A tryptophan, flanked on its helix by a lysine and a phenylalanine, was the most distinctive residue of this site on the target, a VapC family toxin of a type II toxin-antitoxin system from Sphingomonadales.

Target sequence: MKLVDTSVVVKWFVAEAGQAEAELLIGEPLAAPDLLVVEVSNALWKKWRKRELEREHATTAQTMVGSFVELRPSRPFAEQALAIAFELGHPVYDCFYLAMSESLDVPIVTADARLKARCKGTRFERLLEVLR

Starting minibinder, 84 residues: DLMSDEQVDRLYEAFKRIFKLLGDNDPDVRKLYKELIRAMESDDKDDREARREKERIIRKKIRQVFRLFYEAHPARVKRRRERD

Structure prediction before any mutation:
Amino acid sequence: MKLVDTSVVVKWFVAEAGQAEAELLIGEPLAAPDLLVVEVSNALWKKWRKRELEREHATTAQTMVGSFVELRPSRPFAEQALAIAFELGHPVYDCFYLAMSESLDVPIVTADARLKARCKGTRFERLLEVLR
Amino acid sequence: DLMSDEQVDRLYEAFKRIFKLLGDNDPDVRKLYKELIRAMESDDKDDREARREKERIIRKKIRQVFRLFYEAHPARVKRRRERD
């Protein structure tokens, strides 16, 4: 099982770099904290605003996320996520993924090089796989 | 790194749910659904080459499903509707 974040999942529904790599993850046992839906919804809304995606397609894409990714409650990880955010000096949203990854001992696949760089030299570095 | 039978079953159930939401409104989506289901249900005989070919077909059809979303760019969709 692997965790996936917004940077990976959005690539399934929009034409951007790394789309082919992200498609290879489809069908694997994937999970995420359910805040993923909030983040993906905002990303899809931005694409609609830029006229890169129709409203109906954005709505359908949002619905499809749960078909490929097991969405688990974020709340149980909230205390761990905040502690990690203090430790790293990093926004708490990404720290929910780190907390869940550490708790389950499963890797996170991300296309966000900033997150990988932030975790370099920490106990979280081994948890992150950058989408190639 | 062949797709396992469990992965094929997860994809089969996922796309069944997705195409219930989409397929009744678009003949091209309905056709693509039937082709994907047929590929997923094909006999692979536990042969490594047959499993690779089955996986290649499934991956190709999955890519075609996702291309429906990004090829529906507003400018392209508007231009298509205005032709006729």
């Amino acid at each position: 099982m692997k965790l996936v974040d917004t940077s990976v999942v959005v690539k399934w529904f929009v034409a951007e770099a790394g789309q082919a790599e992200a498609e290879l993850l489809i069908g694997e046992p994937l999970a995420a904290p359910d805040l993923l839906v909030v983040e993906v919804s905002n990303a899809l809304w931005k694409k609609w605003r830029k006229r890169e995606l129709e409203r109906e397609h954005a709505t359908t894409a949002q619905t499809m996320v749960g078909s490929f990714v097991e969405l688990r409650p974020s709340r149980p990880f909230a205390e761990q996520a905040l502690a990690i955010a203090f430790e790293l000096g990093h926004p708490v949203y990404d720290c929910f993924y780190l907390a869940m990854s550490e708790s389950l001992d499963v890797p996170i696949v991300t296309a966000d090089a900033r997150l990988k760089a932030r975790c370099k030299g920490t106990r979280f570095e081994r948890l992150l796989e950058v989408l190639r | 790194d062949l797709m396992s039978d469990e992965q094929v079953d997860r994809l089969y159930e996922a796309f069944k749910r997705i195409f219930k939401l989409l397929g009744d409104n678009d003949p091209d989506v309905r056709k693509l659904y039937k082709e994907l289901i047929r590929a997923m249900e094909s006999d692979d005989k536990d042969d490594r080459e047959a499993r690779r070919e089955k996986e290649r077909i499934i991956r190709k059809k999955i890519r075609q499903v996702f291309r429906l979303f990004y090829e529906a760019h507003p400018a392209r969709v508007k231009r298509r509707r205005e032709r006729d």

The binder met the target mainly through its first and third helices, and each round changed the running best. All structures and outcomes were computed, and none was confirmed by experiment.

## Round 1

The first changes were F15Y and R59P. In helix 1, F15 had rested on target F68; in helix 3, R59 had hydrogen-bonded to the backbone of target E23 and I26. The pair was predicted to be deleterious, and no reliable pose emerged. Proline cannot donate those bonds and may have distorted the helix.

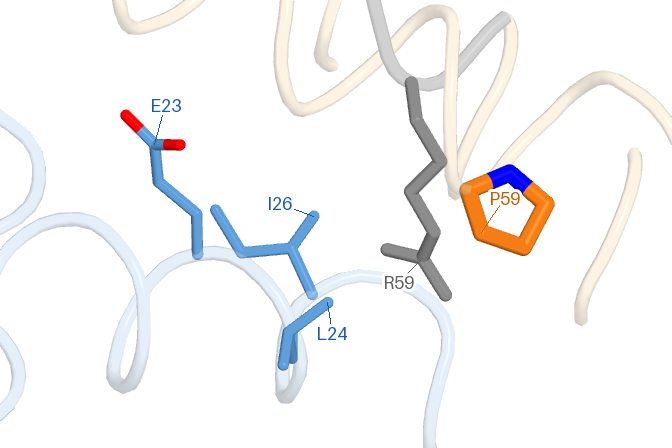
R59P beside target E23, L24 and I26, with the old side chain gray, the new one orange and target residues blue. In every panel, a dashed line is a polar contact in that particular model; the description keeps to bonds found in a majority of the models.

## Round 2

F69I and P74R replaced a helix 3 ring lying against target H57, T60, A61 and M64, and a helix 4 proline without lasting contact. By the model, the variant was less likely to bind. It could not be placed confidently, perhaps because isoleucine covers less of that patch.

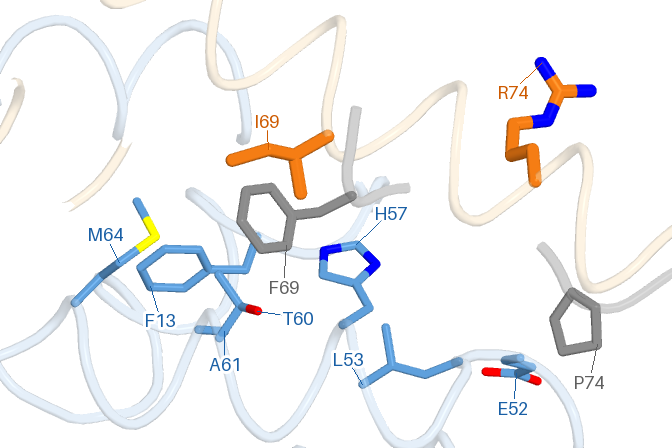
F69I and P74R near target F13, H57, T60, A61 and M64.

## Round 3

R59W replaced the arginine bonded to the target backbone, and A72T a helix 3 alanine grazing target E54 and H57. These changes were expected to reduce affinity. The pose was uncertain, leaving lost hydrogen bonds and crowding as possible causes.

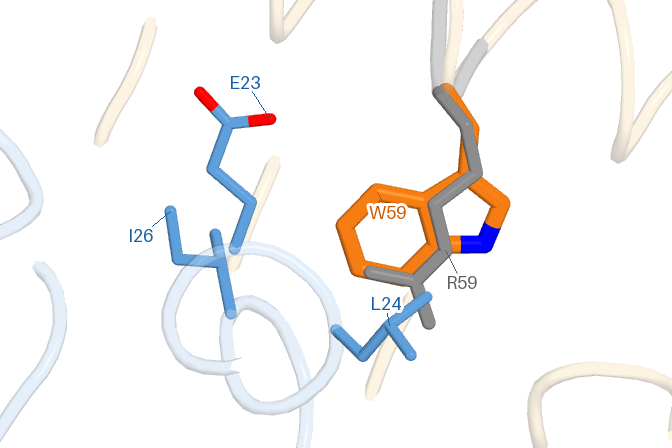
R59W laid onto the earlier design's pose, beside target E23, L24 and I26.

## Round 4

Y70R changed a helix 3 tyrosine touching target V14, A15 and Q19, and H73N a loop histidine that just reached target E52. Together they were predicted to be beneficial, and both entered the running best.

The pose shifted. R70 formed a salt bridge with target E23 and a hydrogen bond to the backbone of target W12. N73 bonded to the backbone of target E52 and E54, and through its own backbone to target H57. These directional interactions probably anchored this end of the binder, though neither change was tested alone.

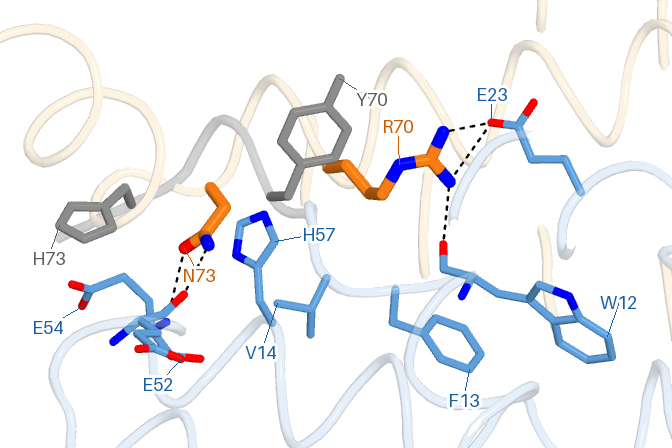
Y70R and H73N among target W12, F13, V14, E23, E52, E54 and H57.

## Round 5

R59E came with F69W. In the shifted pose, R59 had touched target G27, and F69 target F13, H57 and T60. The model made binding less likely. W69 lost target T60, and binder F66 lost target M64. The larger ring may have fitted poorly, or glutamate may have been repelled by nearby target E28.

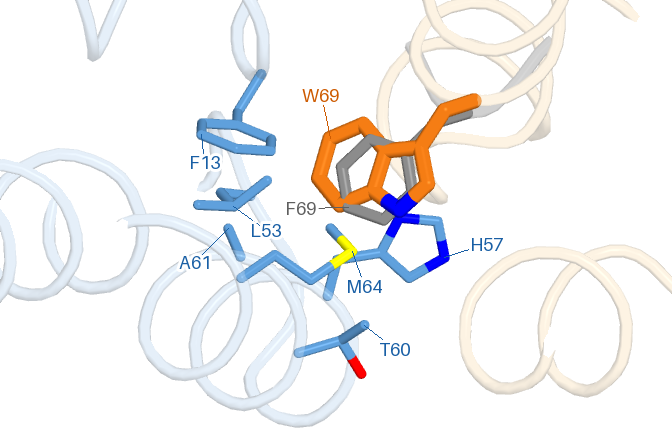
F69W beside target F13, H57, T60 and M64.

## Round 6

V8L and F19Y in helix 1 and R38A in helix 2 altered residues without steady target contact, while R59I altered one against target G27. The set was predicted to be neutral and was not kept. I59 still touched G27, suggesting that this contact needed no charge.

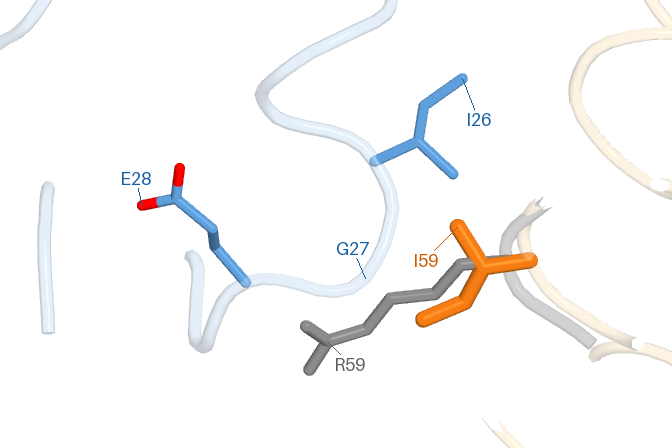
R59I beside target I26, G27 and E28.

## Round 7

V77M changed a helix 4 valine that by now had no stable target partner. Affinity was expected to stay about the same, and the running best stood. Methionine found no partner either, which probably explained the result.

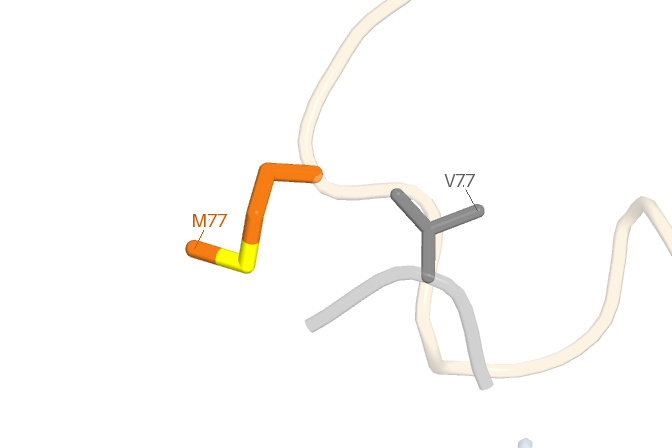
V77M, with the old binder laid onto the new pose and no target residue close enough to draw.

## Round 8

L21M altered a helix 1 contact with target E56, H57 and T60. F66R replaced a helix 3 ring nestled among target W12, F13, I26, M64 and F68. The pair was predicted to be strongly deleterious, with no dependable pose. Burying a charge in that hydrophobic pocket was the likelier cause, although L21M could have contributed.

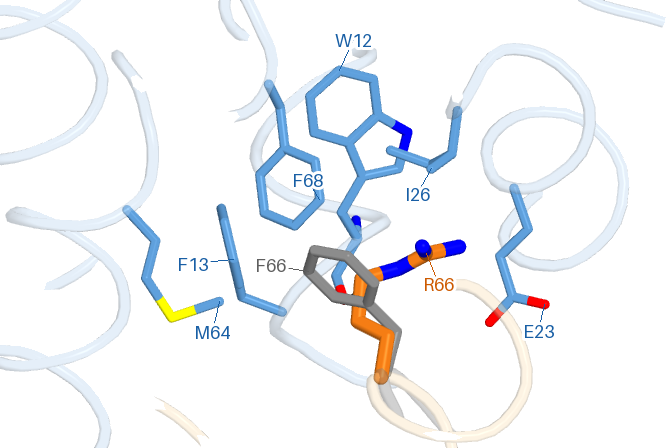
F66R among target W12, F13, E23, I26, M64 and F68.

## Round 9

F15E and A72Y replaced a ring on target F68 and an alanine skimming target H57. This variant was far less likely to bind, by the model, and its position was unresolved. A charge beside an aromatic surface, a bulky ring in a small space, or both may have been responsible.

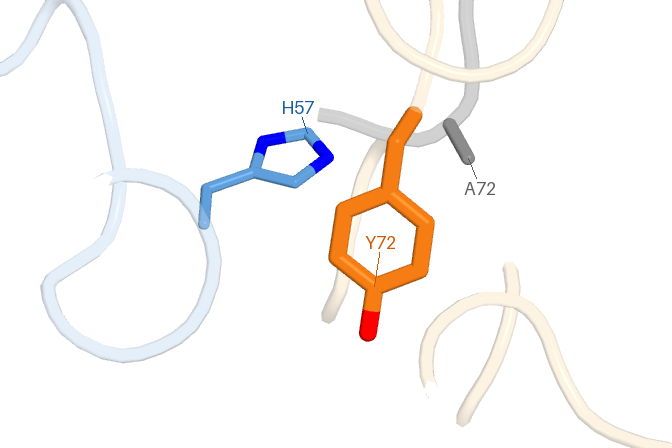
A72Y beside target H57.

## Round 10

R17A shortened a helix 1 residue touching target T63, and I62M changed a helix 3 residue against target I26 and F68. The predicted effect was neutral, and neither was retained. M62 kept both partners, while A17 only brushed target T60. Opposing effects may have cancelled.

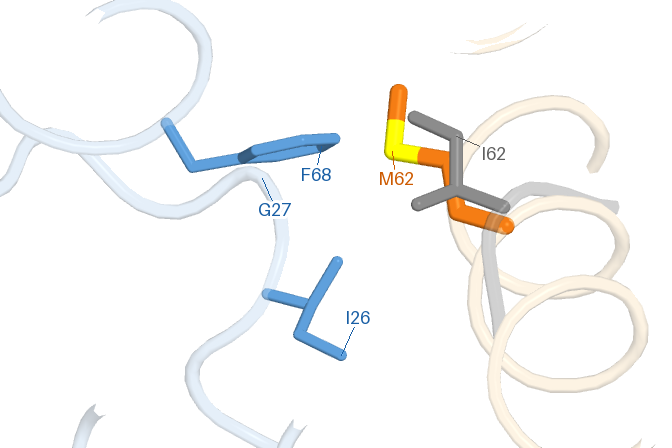
I62M beside target I26, G27 and F68.

## Round 11

R59V and R76Q replaced arginines lying against target G27 and, from helix 4, target A15. By the model, binding was about as likely as before, so the running best remained. V59 touched target I26 and Q76 hardly reached target A15. Neither charge appeared essential.

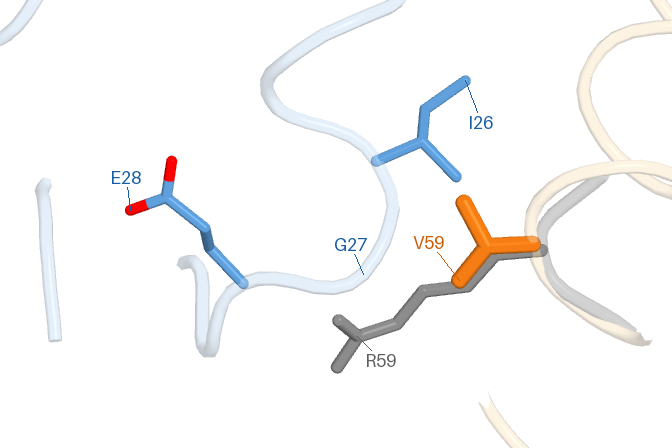
R59V beside target I26, G27 and E28.

## Round 12

R79H changed a helix 4 arginine with no persistent contact. It was predicted to be neutral and was dropped. Histidine only grazed target R51 and E52, presumably too lightly to matter.

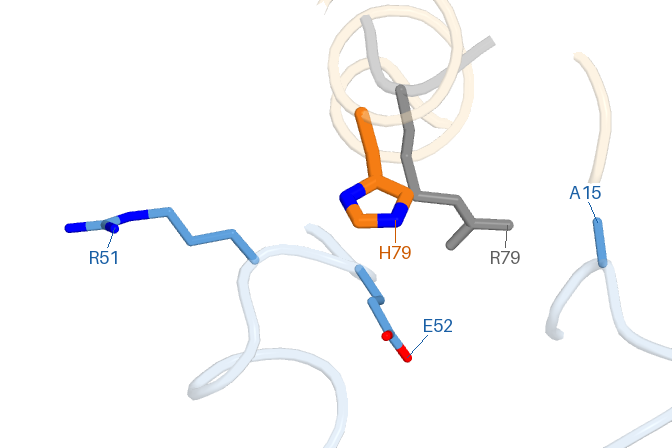
R79H near target A15, R51 and E52.

## Round 13

R10K changed a helix 1 arginine hydrogen-bonded to target G66 and S67, and F66L the ring in the hydrophobic pocket. The pair was expected to enhance affinity and was carried forward.

K10 kept its backbone bond to target S67 but lost G66. L66 retained target F13, I26 and F68 while giving up W12 and M64. Binder A14, R17 and F69 gained target F68, M64 and A61, respectively. A smaller nonpolar side chain may have let the helices settle closer, though lysine's share was unknown.

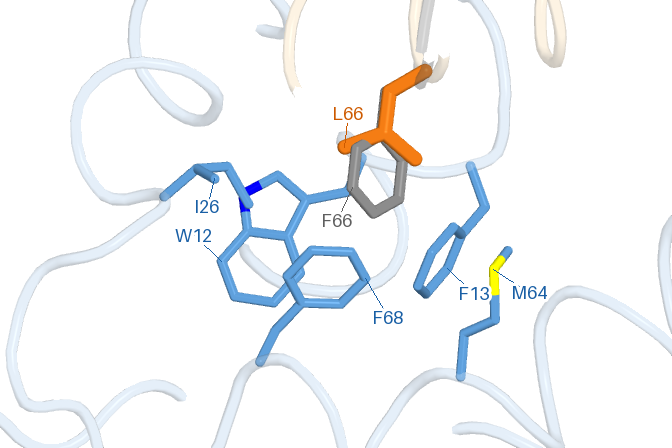
F66L among target W12, F13, I26, M64 and F68.

## Round 14

I62M returned alone, with I62 now touching only target F68. It made binding more likely, by the model, and joined the running best. M62 reached target I26 as well. Its longer, flexible chain may have filled room left by F66L, or R17A may have masked its value in round 10.

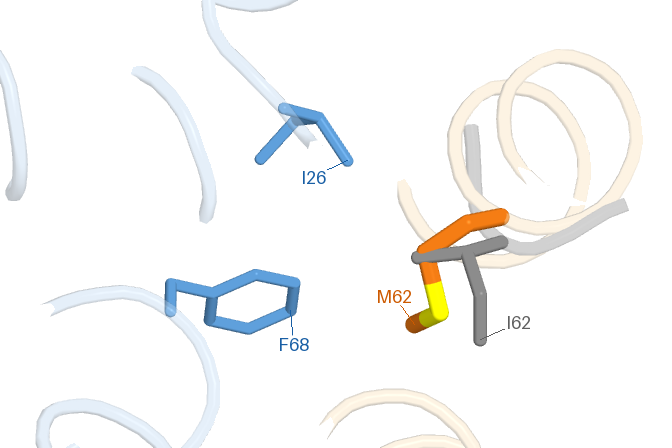
I62M beside target I26 and F68.

## Round 15

R70P replaced the arginine linking target E23 and the backbone of target W12. It was expected to reduce affinity sharply, and no trustworthy pose remained. Proline can supply neither interaction and probably also disturbed helix 3.

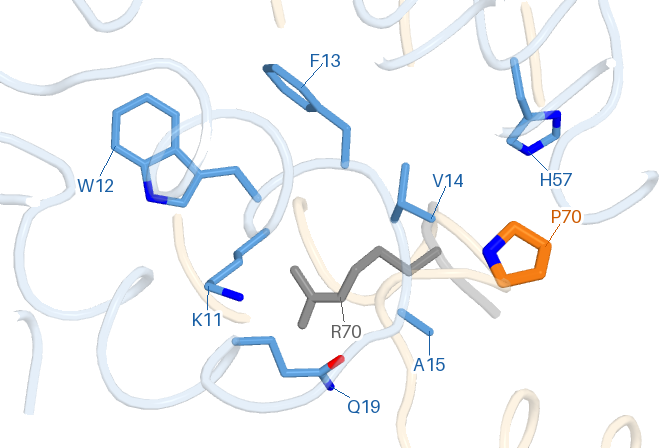
R70P laid onto the earlier design's pose, near target W12, F13, V14 and Q19.

## Round 16

R80K changed a helix 4 residue with no steady hold on the target. The prediction was neutral, and R80 stayed. Lysine preserved the charge and likewise lay clear of the interface.

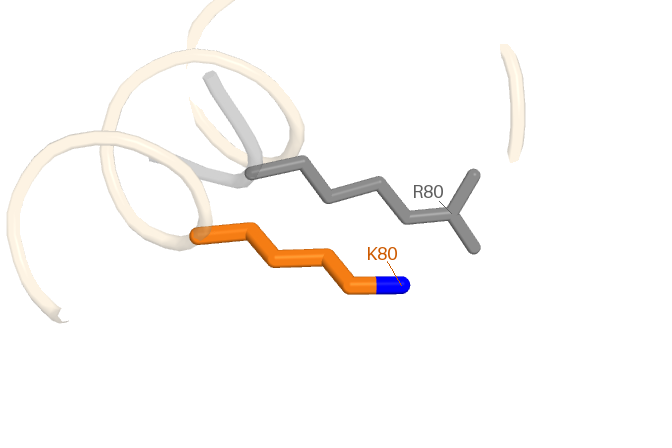
R80K, with no target residue near enough to draw.

## Round 17

A72L enlarged the alanine that lightly touched target H57. It was predicted to be deleterious. Leucine still only grazed H57, and binder N73 lost its backbone bond to that residue, suggesting that the added bulk displaced the adjoining loop.

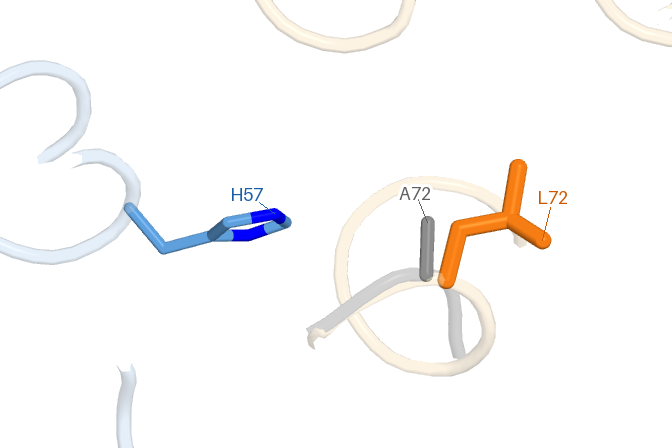
A72L beside target H57.

## Round 18

D1N, L11Y, R59I and V77M came together. In helix 1, L11 had touched target F68, while R59 had bonded to the backbone of target G27; D1 and V77 had no steady partners. The set was predicted to be beneficial, and all four were kept.

Y11 spread across target I26, G27, S67 and F68 and hydrogen-bonded to the G27 backbone. I59 stayed against target G27. Binder R63 gained bonds to the backbone of target L24 and I26, while binder M62 lost target I26. Tyrosine, combining a broad ring with a hydroxyl, was a plausible contributor, but no variant isolated it.

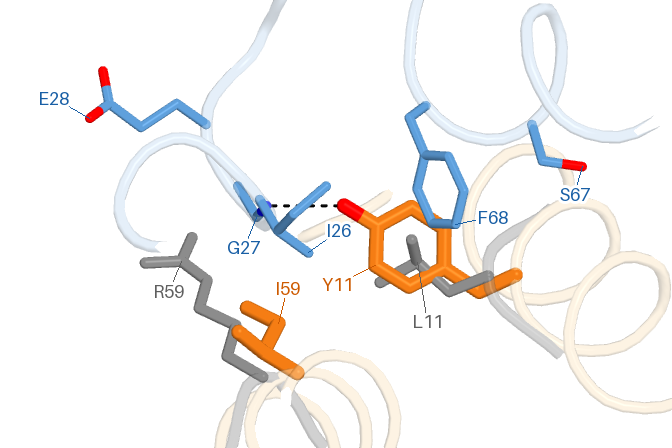
L11Y and R59I beside target I26, G27, E28, S67 and F68.

## The final design

The overall best came from round 18: NLMSDEQVDKYYEAFKRIFKLLGDNDPDVRKLYKELIRAMESDDKDDREARREKERIIIKKMRQVLRLFREANPARMKRRRERD

It carried D1N, R10K, L11Y, R59I, I62M, F66L, Y70R, H73N and V77M, and by the model it was far more likely to bind than the starting design.

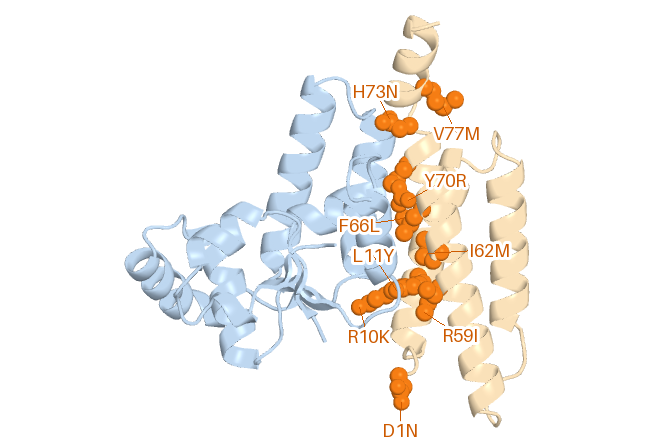
The whole final complex, with the target pale blue, the binder pale orange and side chains that differ from the start as orange spheres.

The predictions favored a nonpolar core, with binder M62 and L66 on the surface formed by target F13, I26 and F68, and binder F69 across target H57, T60, A61 and M64. Around it they favored side chains that could hydrogen-bond to the target backbone: binder Y11, R63, N73 and R70, the last also pairing with target E23. Binder position 59 accepted isoleucine or valine, and changes at 76, 77, 79 and 80 appeared to matter little.

They favored keeping alanine at binder position 72 and avoiding proline in helix 3. On the less certain evidence of paired changes, they also favored avoiding charge at 15 and 66, tryptophan or glutamate at 59, and either isoleucine or tryptophan in place of F69.